The target was an ADF-H domain-containing protein from Digenea, or possibly one domain of it. Its binding site centered on a helix and the loops around it.

Target sequence: MEVRDHKLQSGTKVQPEHDGRASGVKCHQSCIDAYNELKLRKNHRYILFHIRNNEEIQVLRKADRNATYEDFYQDLITAMDEGEGRYAVYDYEVPGKLPTLIFISWNPSPLSIKTKLIYAASKDAIRLKLIGIKHEVEANDIDEIAEEELRKKVE

Starting design, a helical minibinder of 79 residues: SRRAELRRQLRRAEREYAAAERRGDESDARFNFVMIYVYGGEVEEAVAAFEEYARGARESGESTAPVNIIRPYVEALSQ

Predicted structure:
Amino acid sequence: MEVRDHKLQSGTKVQPEHDGRASGVKCHQSCIDAYNELKLRKNHRYILFHIRNNEEIQVLRKADRNATYEDFYQDLITAMDEGEGRYAVYDYEVPGKLPTLIFISWNPSPLSIKTKLIYAASKDAIRLKLIGIKHEVEANDIDEIAEEELRKKVE
Amino acid sequence: SRRAELRRQLRRAEREYAAAERRGDESDARFNFVMIYVYGGEVEEAVAAFEEYARGARESGESTAPVNIIRPYVEALSQ
Repeated sequence: MEVRDHKLQSGTKVQPEHDGRASGVKCHQSCIDAYNELKLRKNHRYILFHIRNNEEIQVLRKADRNATYEDFYQDLITAMDEGEGRYAVYDYEVPGKLPTLIFISWNPSPLSIKTKLIYAASKDAIRLKLIGIKHEVEANDIDEIAEEELRKKVE
Repeated sequence: SRRAELRRQLRRAEREYAAAERRGDESDARFNFVMIYVYGGEVEEAVAAFEEYARGARESGESTAPVNIIRPYVEALSQ
């Protein structure tokens, strides 16, 4: 059975308190440190974060500058196959254009209702701490994480 | 209709609960019942299902994040 996000979020004039901070999931400091290193030193291409034990957002993987978007795409597919969501930061470069820091919230539709709600409600625990993000992408299906779709948002 | 869809969702959730119970992980299935009743606008059932879910989570030592997430929806429905 699928939870319809629009029904839960639409139709009320007052948003439930979990909409920004209510889940109680915390963001481990290493997430912020890893992001700031990527932003300032360009030491990695992308960072994956996950929620451990439904309690805390932690760094899962930091990918080298040689990593490609296809590597990132496959990491997100793997997460979906394991029944998990992800948060990510990707340092996206197009020749002839300025690099762009993209935050990706990967919350694939096939996940359990509980997992999907936890990722949706916990996003701000990390997102609000990442200064300098130029684009934020919320994706629920594999088509939405195709590089073509992401490039449209940064161009 | 909305009532017919609710009944279909409940029947499906009961099957999923039985399967989850065999695996020993019925917490997700109990969570699903709460959300079905919330979406269906069934106030008394949503409250009862939420209380059952929250009690089970406390007794098992599970994370409180799911309880924190759904409590406001149940409370809003009850107003």

The target helix offered nonpolar I113, L117, I118 and A121 beside charged K114, while the loops carrying S23, N54 and S109 to S112 offered polar groups. All structures and outcomes came from computational predictions of the complex, not from measurements. Each variant was made from the best design so far and compared with it.

The first edit was F to K at position 50, in the binder's third helix, where F had no consistent contact with the target. This variant was predicted to engage the target far more strongly than the starting design did, and it became the best design so far. K50 made no lasting contact either, but the binder shifted. Its S27 lost a hydrogen bond to target K114, while its R12 gained hydrogen bonds to the target backbone at S109, P110 and L111. The benefit was probably indirect, arising from the new placement.

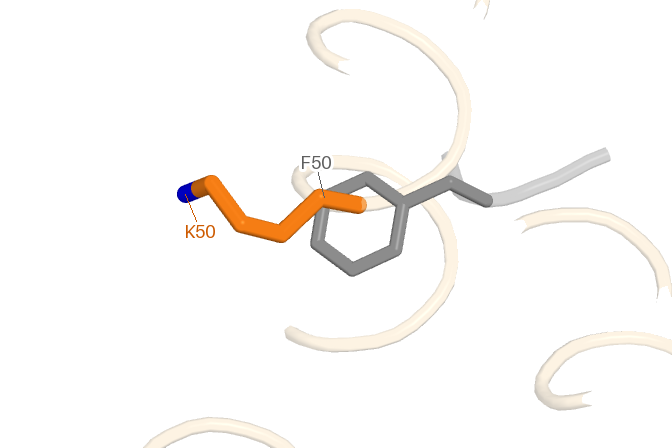
F to K at position 50 is shown with the old side chain gray and the new one orange; target residues, blue in close-ups, are too distant to appear. Here and below, any dashes link polar atoms that lie close in one sampled model; the text goes by what most predictions agree on, which may be fewer bonds.

Next came R to V at position 12, where R bonded to that loop and lay against target I113, near the like charge of K116. The sequence containing V12 was predicted to bind more loosely and was dropped. V12 held no steady contact, the binder moved, and its E16 lost hold of target S112 and I113. Valine presumably lacked the reach and the hydrogen-bond donors that suit arginine to backbone carbonyls.

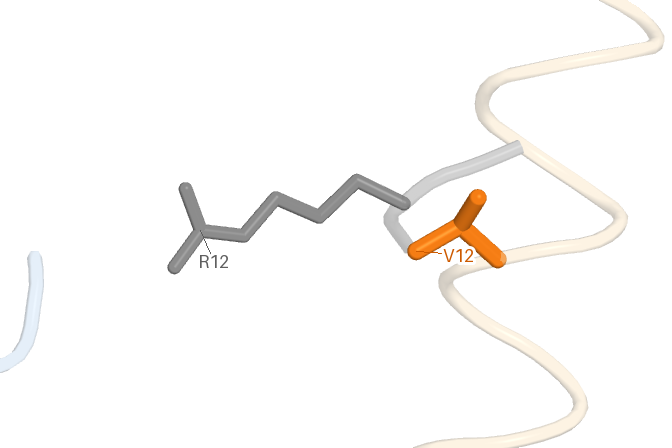
R to V at position 12 is shown with the old binder laid onto the new pose.

One variant combined E to Y at position 14, I to K at position 69 and Y to L at position 73. E14 had formed a salt bridge with target R4, I69 had rested on target S23, L117, I118 and A121, and Y73 on target Q15, P16 and L117. Relative to the best design so far, these edits were predicted to strongly disfavor complex formation, and they were discarded. The binder could not be placed reliably. Putting a charge against a nonpolar patch at position 69 was a plausible cause, though no edit was isolated.

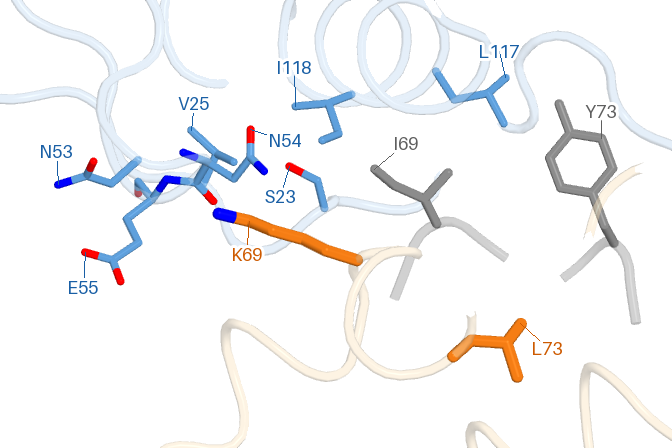
Y to L at position 73 and I to K at position 69 are overlaid on the earlier pose, near target S23, N54, L117 and I118.

R to F at position 3 replaced a residue that grazed target Q9. The edit was expected to leave the binder about as able to bind, and it was not kept. F3 settled against target L8 and Q9, while binder E14 lost its salt bridge to target R4, so gain and loss may have cancelled.

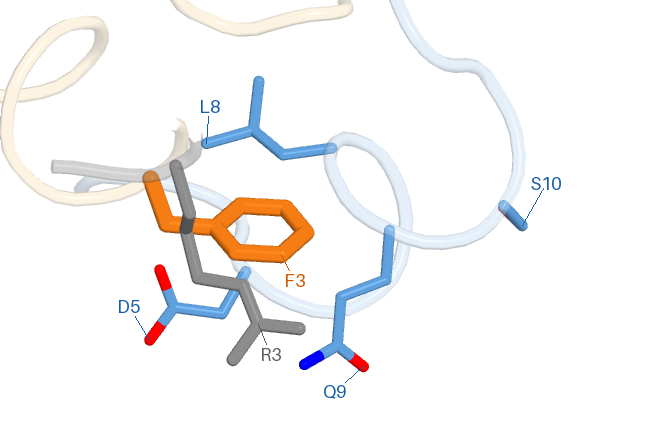
R to F at position 3 is shown with target D5, L8, Q9 and S10.

F to R at position 33 changed a second-helix residue with no stable partner on the target. This variant was modelled as engaging the target more strongly and was carried forward. R33 found no partner either, and binder E14 lost its salt bridge to target R4. The contacts did not explain the gain.

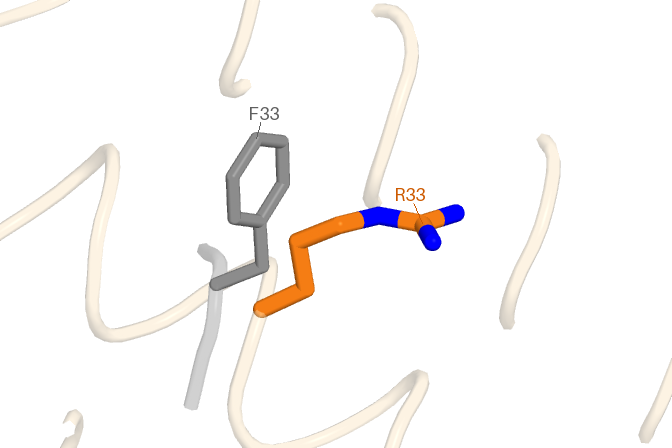
F to R at position 33 is shown with no target residue near enough to draw.

P to L at position 66, in the fourth helix, replaced a proline lying against target K114. The sequence containing L66 was predicted to bind far more loosely and was set aside. Leucine touched target I118 as well as K114, but the binder shifted. Its F31 gained target L117, while its R12 lost target S109, L111 and I113. The cost seemed to lie in that rearrangement rather than in leucine's local fit.

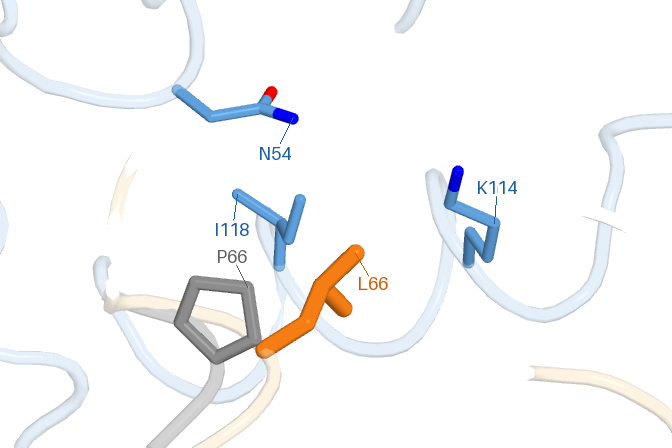
P to L at position 66 is shown with target N54, K114 and I118.

Q to L at position 9 altered a binder residue that by then had no regular target contact. The edit was predicted to leave complex formation essentially unaffected and was not retained. L9 only brushed target V14, probably burying too little surface to matter.

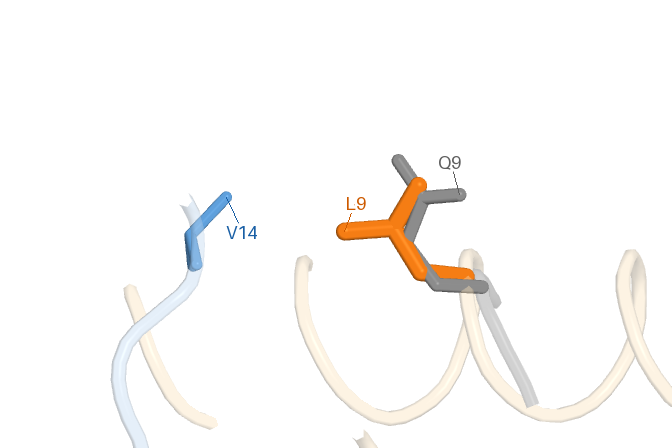
Q to L at position 9 is shown with target V14.

A to P at position 65 replaced a small fourth-helix residue nestled against target S23. This variant was expected to be far less able to bind and was rejected. No dependable pose emerged. Proline restricts the backbone and lacks an amide hydrogen, so it may have distorted this close approach.

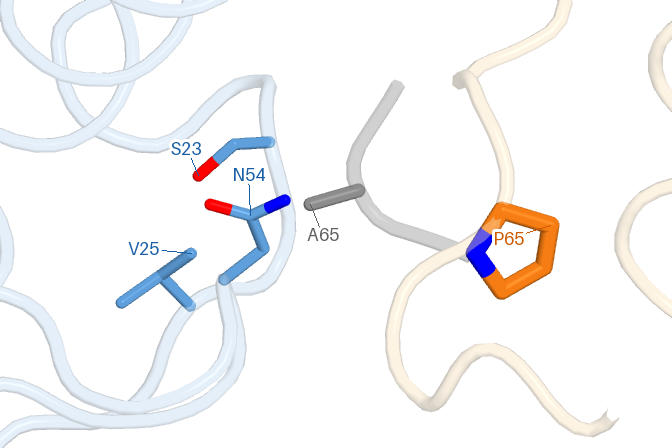
A to P at position 65 is overlaid on the earlier pose, with target S23, V25 and N54.

Another variant joined E to L at position 21, R to A at position 23 and P to L at position 66. Of the old residues, only P66 steadily touched the target, at K114. The variant was predicted to engage the target about as strongly as the best design so far, which stayed in place. L66 again met target K114 and I118, this time without binder R12 losing its contacts. The accompanying edits apparently offset leucine's earlier cost without steadily touching the target themselves.

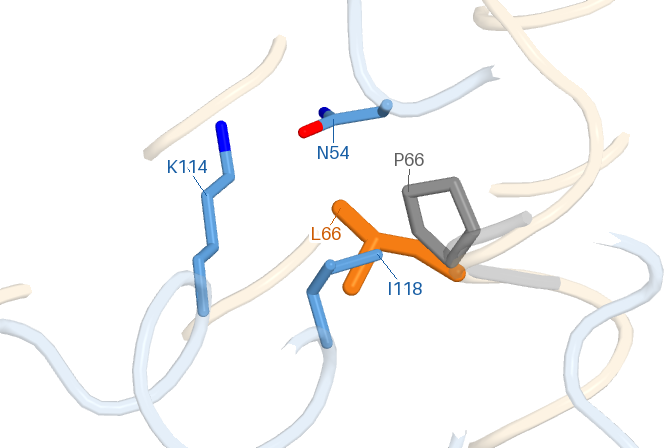
P to L at position 66 is shown beside target N54, K114 and I118.

R to A at position 12 came with G to N at position 41 and N to S at position 68. R12 had held the target's S109 to L111 backbone, G41 had skimmed target K7, and N68 had hydrogen-bonded to the backbone of target S23. The sequence containing these edits was computed to bind far more loosely and was dropped. Its placement was uncertain. Shortening the side chains that bonded to the target backbone was a likely cause, but their effects could not be separated.

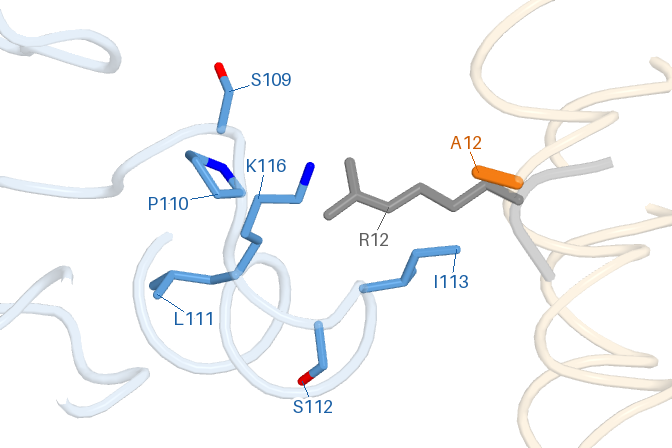
R to A at position 12 is shown with target S109 to I113 and K116.

G to K at position 40 replaced a glycine in light contact with target K7 and L8. The prediction left complex formation about unchanged, and the edit was not kept. K40 found no steady partner, the binder shifted, and its E42 lost a salt bridge to target K7. This edge of the interface seemed to contribute little.

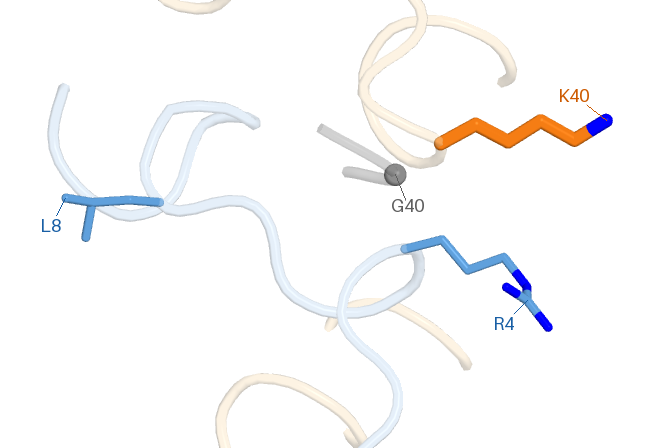
G to K at position 40 is shown with target R4 and L8.

The next variant carried E to V at position 5, G to Q at position 40 and N to W at position 68. E5 had no lasting contact, G40 grazed target K7 and L8, and N68 bonded to target S23. These edits were expected to leave the binder far less able to bind and were discarded. V5 and Q40 made no firm contact, while W68 lay against S23 without the hydrogen bond. The binder moved, and its E42 again lost target K7. Replacing a small polar amide with a bulky ring was the likeliest problem, though it was not tested alone.

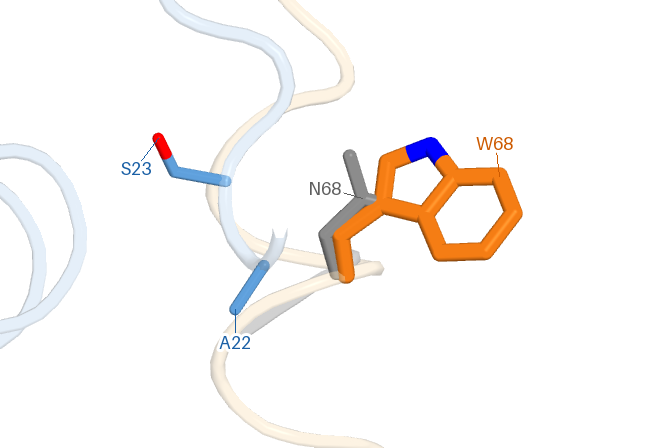
N to W at position 68 is shown with target A22 and S23, the old binder laid onto the new pose.

E to L at position 21 and P to L at position 66 were then combined with Y to Q at position 73. E21 had no steady contact, P66 touched target K114, and Y73 covered target V14, Q15, P16 and L117. This variant was predicted to engage the target more strongly and became the best design so far. L21 stayed clear of the interface, L66 met target K114 and I118, Q73 merely brushed target L117, and binder E42 lost its bridge to target K7. The tyrosine's broad contact was evidently dispensable in this setting, but no single edit could be credited.

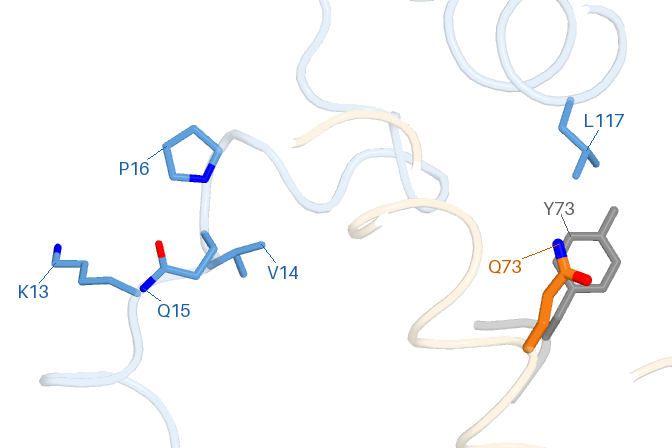
Y to Q at position 73 is shown with target K13 to P16 and L117.

S to Y at position 63 changed a loop serine that hydrogen-bonded to the backbone of target N54 and fitted against N54 and E55. The sequence containing Y63 was predicted to bind far more loosely and was rejected. Tyrosine kept none of those contacts, and the binder shifted. Its hydroxyl probably sat too far out to replace serine's.

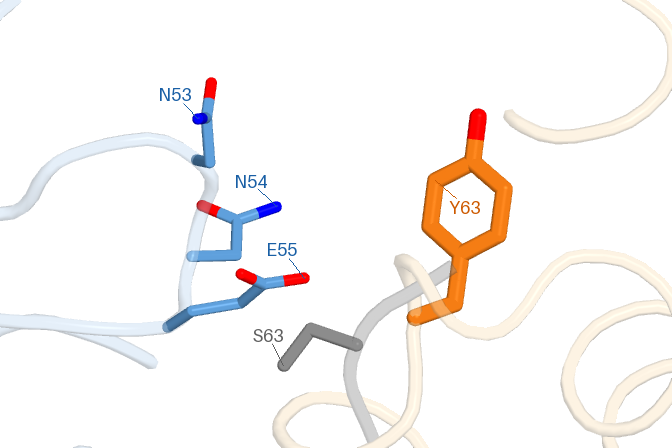
S to Y at position 63 is shown with target N53, N54 and E55.

S to R at position 63 came with A to H at position 65 and I to L at position 69. S63 had touched target N54 and E55, A65 target S23 and N54, and I69 target S23 and the nonpolar patch. Relative to the best design so far, the combination was computed to strongly disfavor complex formation, and it was dropped. In a shifted pose, R63 only grazed target E55, H65 touched target S23 and bonded to the N54 backbone, and L69 kept only target L117 and I118. Binder N68 lost its hydrogen bond. The larger residues may have crowded the target loops, although none was tested separately.

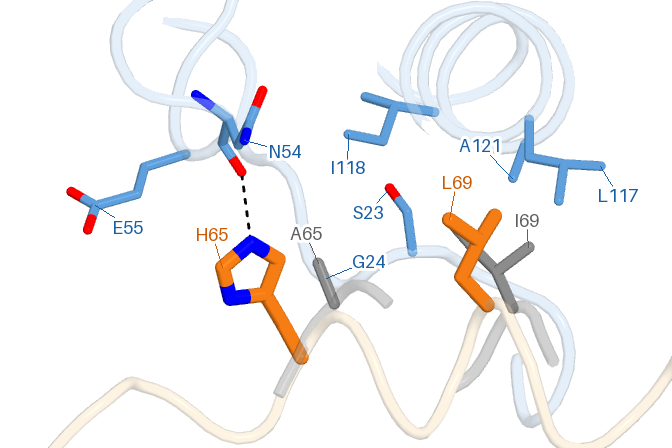
I to L at position 69 and A to H at position 65 are shown with target S23, N54, L117, I118 and A121, the old binder laid onto the new pose.

S to F at position 63 again replaced the serine bonded to target N54. This variant was expected to be far less able to bind and was not kept. F63 made no stable contact, and the binder moved. Together with tyrosine, it suggested that this position needed a small hydrogen-bonding side chain.

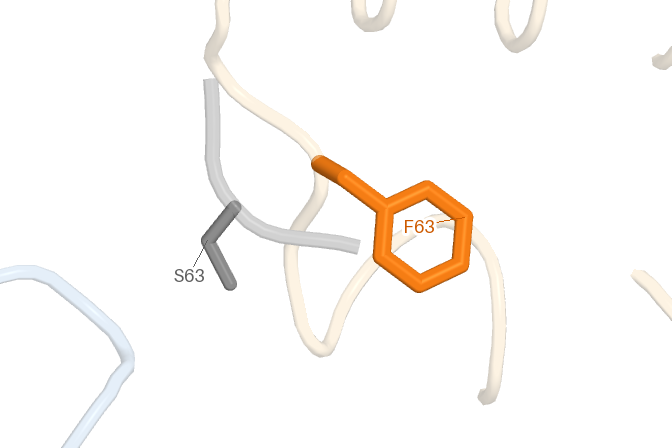
S to F at position 63 is shown with the old binder laid onto the new pose.

L to Y at position 66 replaced the leucine resting on target K114 and I118. The variant was modelled as engaging the target about as strongly, so leucine stayed. Y66 kept those contacts and hydrogen-bonded to the K114 backbone, while a shift brought binder F31 onto target L117. The position appeared to have room for a ring, but the added contacts brought no clear gain.

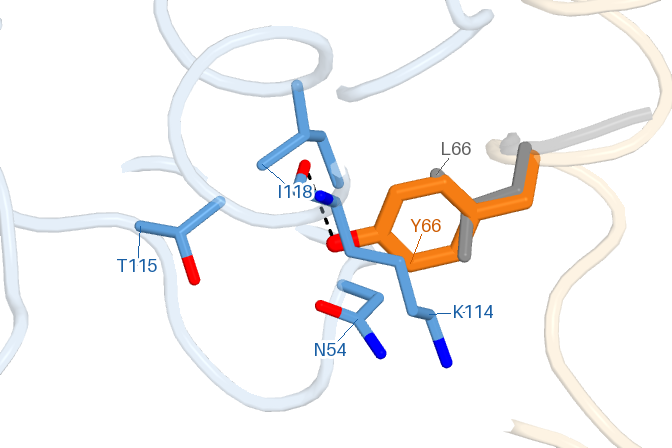
L to Y at position 66 is shown with target N54, K114, T115 and I118, the old binder laid onto the new pose.

A to V at position 13, E to Y at position 16 and P to Y at position 72 came together. A13 had brushed target I113, E16 had lain against target S112 and I113 and bonded to the I113 backbone, and P72 had no steady contact. The sequence containing these edits was predicted to bind far more loosely and was discarded. Y72 gained target R21 and A22, including a bond to the R21 backbone. However, Y16 touched I113 without a hydrogen bond, and binder V13 and R12 lost contact with I113. Losses around that residue may have outweighed the new patch.

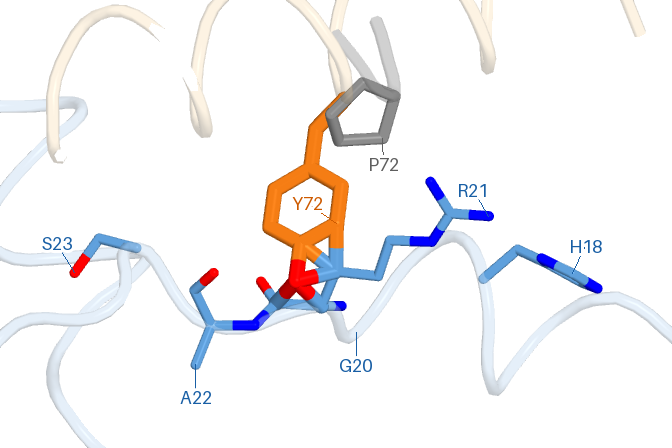
P to Y at position 72 is shown with target H18 and G20 to S23, the old binder laid onto the new pose.

D to Y at position 28 replaced an aspartate that formed a salt bridge with target K114. The edit was predicted to strongly disfavor complex formation and was not carried forward. The binder had no reliable placement. A bulky neutral ring presumably could not stand in for the charge that paired with the lysine.

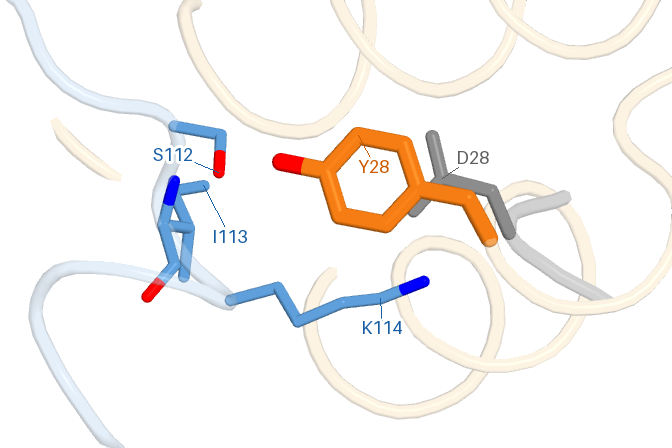
D to Y at position 28 is overlaid on the earlier pose, with target S112, I113 and K114.

The best design overall carried E to L at position 21, F to R at position 33, F to K at position 50, P to L at position 66 and Y to Q at position 73. It was predicted to bind far better than the starting design, with a confidently modelled interface.

Final sequence: SRRAELRRQLRRAEREYAAALRRGDESDARFNRVMIYVYGGEVEEAVAAKEEYARGARESGESTALVNIIRPQVEALSQ

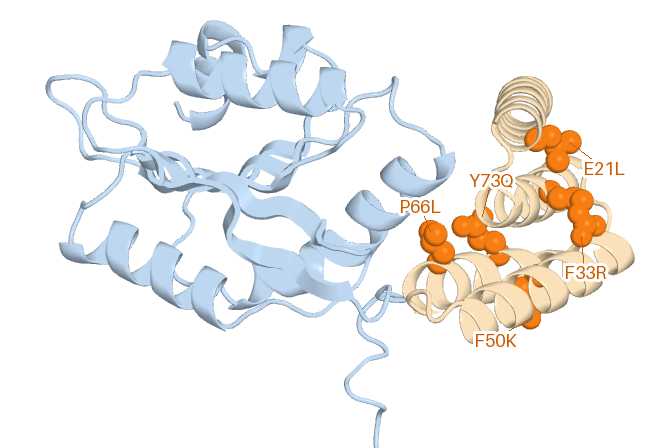
The whole final complex is shown with the target pale blue, the binder pale orange and the side chains that differ from the start as orange spheres.

The predictions favored a binder that covered the target helix with nonpolar side chains: F31 against target K114, M35 against L117, L66 against K114 and I118, and I69 against L117, I118 and A121. They also favored an acidic residue at binder position 28 to pair with target K114. Around this center, they favored polar side chains that reached the target backbone, with binder R12 bonding to S109 through L111, E16 to I113, S63 to N54 and N68 to S23. A small alanine suited binder position 65, whereas the value of leucine at 66 depended on the edits accompanying it.

The predictions disfavored aromatic rings at binder positions 28 and 63, valine at 12 and proline at 65. Lysine at 69, tryptophan at 68 and tyrosine at 16 were also suspect, though seen only in combinations. Extra contacts at the rim offered little, while replacing the phenylalanines at binder positions 33 and 50 with basic residues improved predicted binding without any steady contact of their own.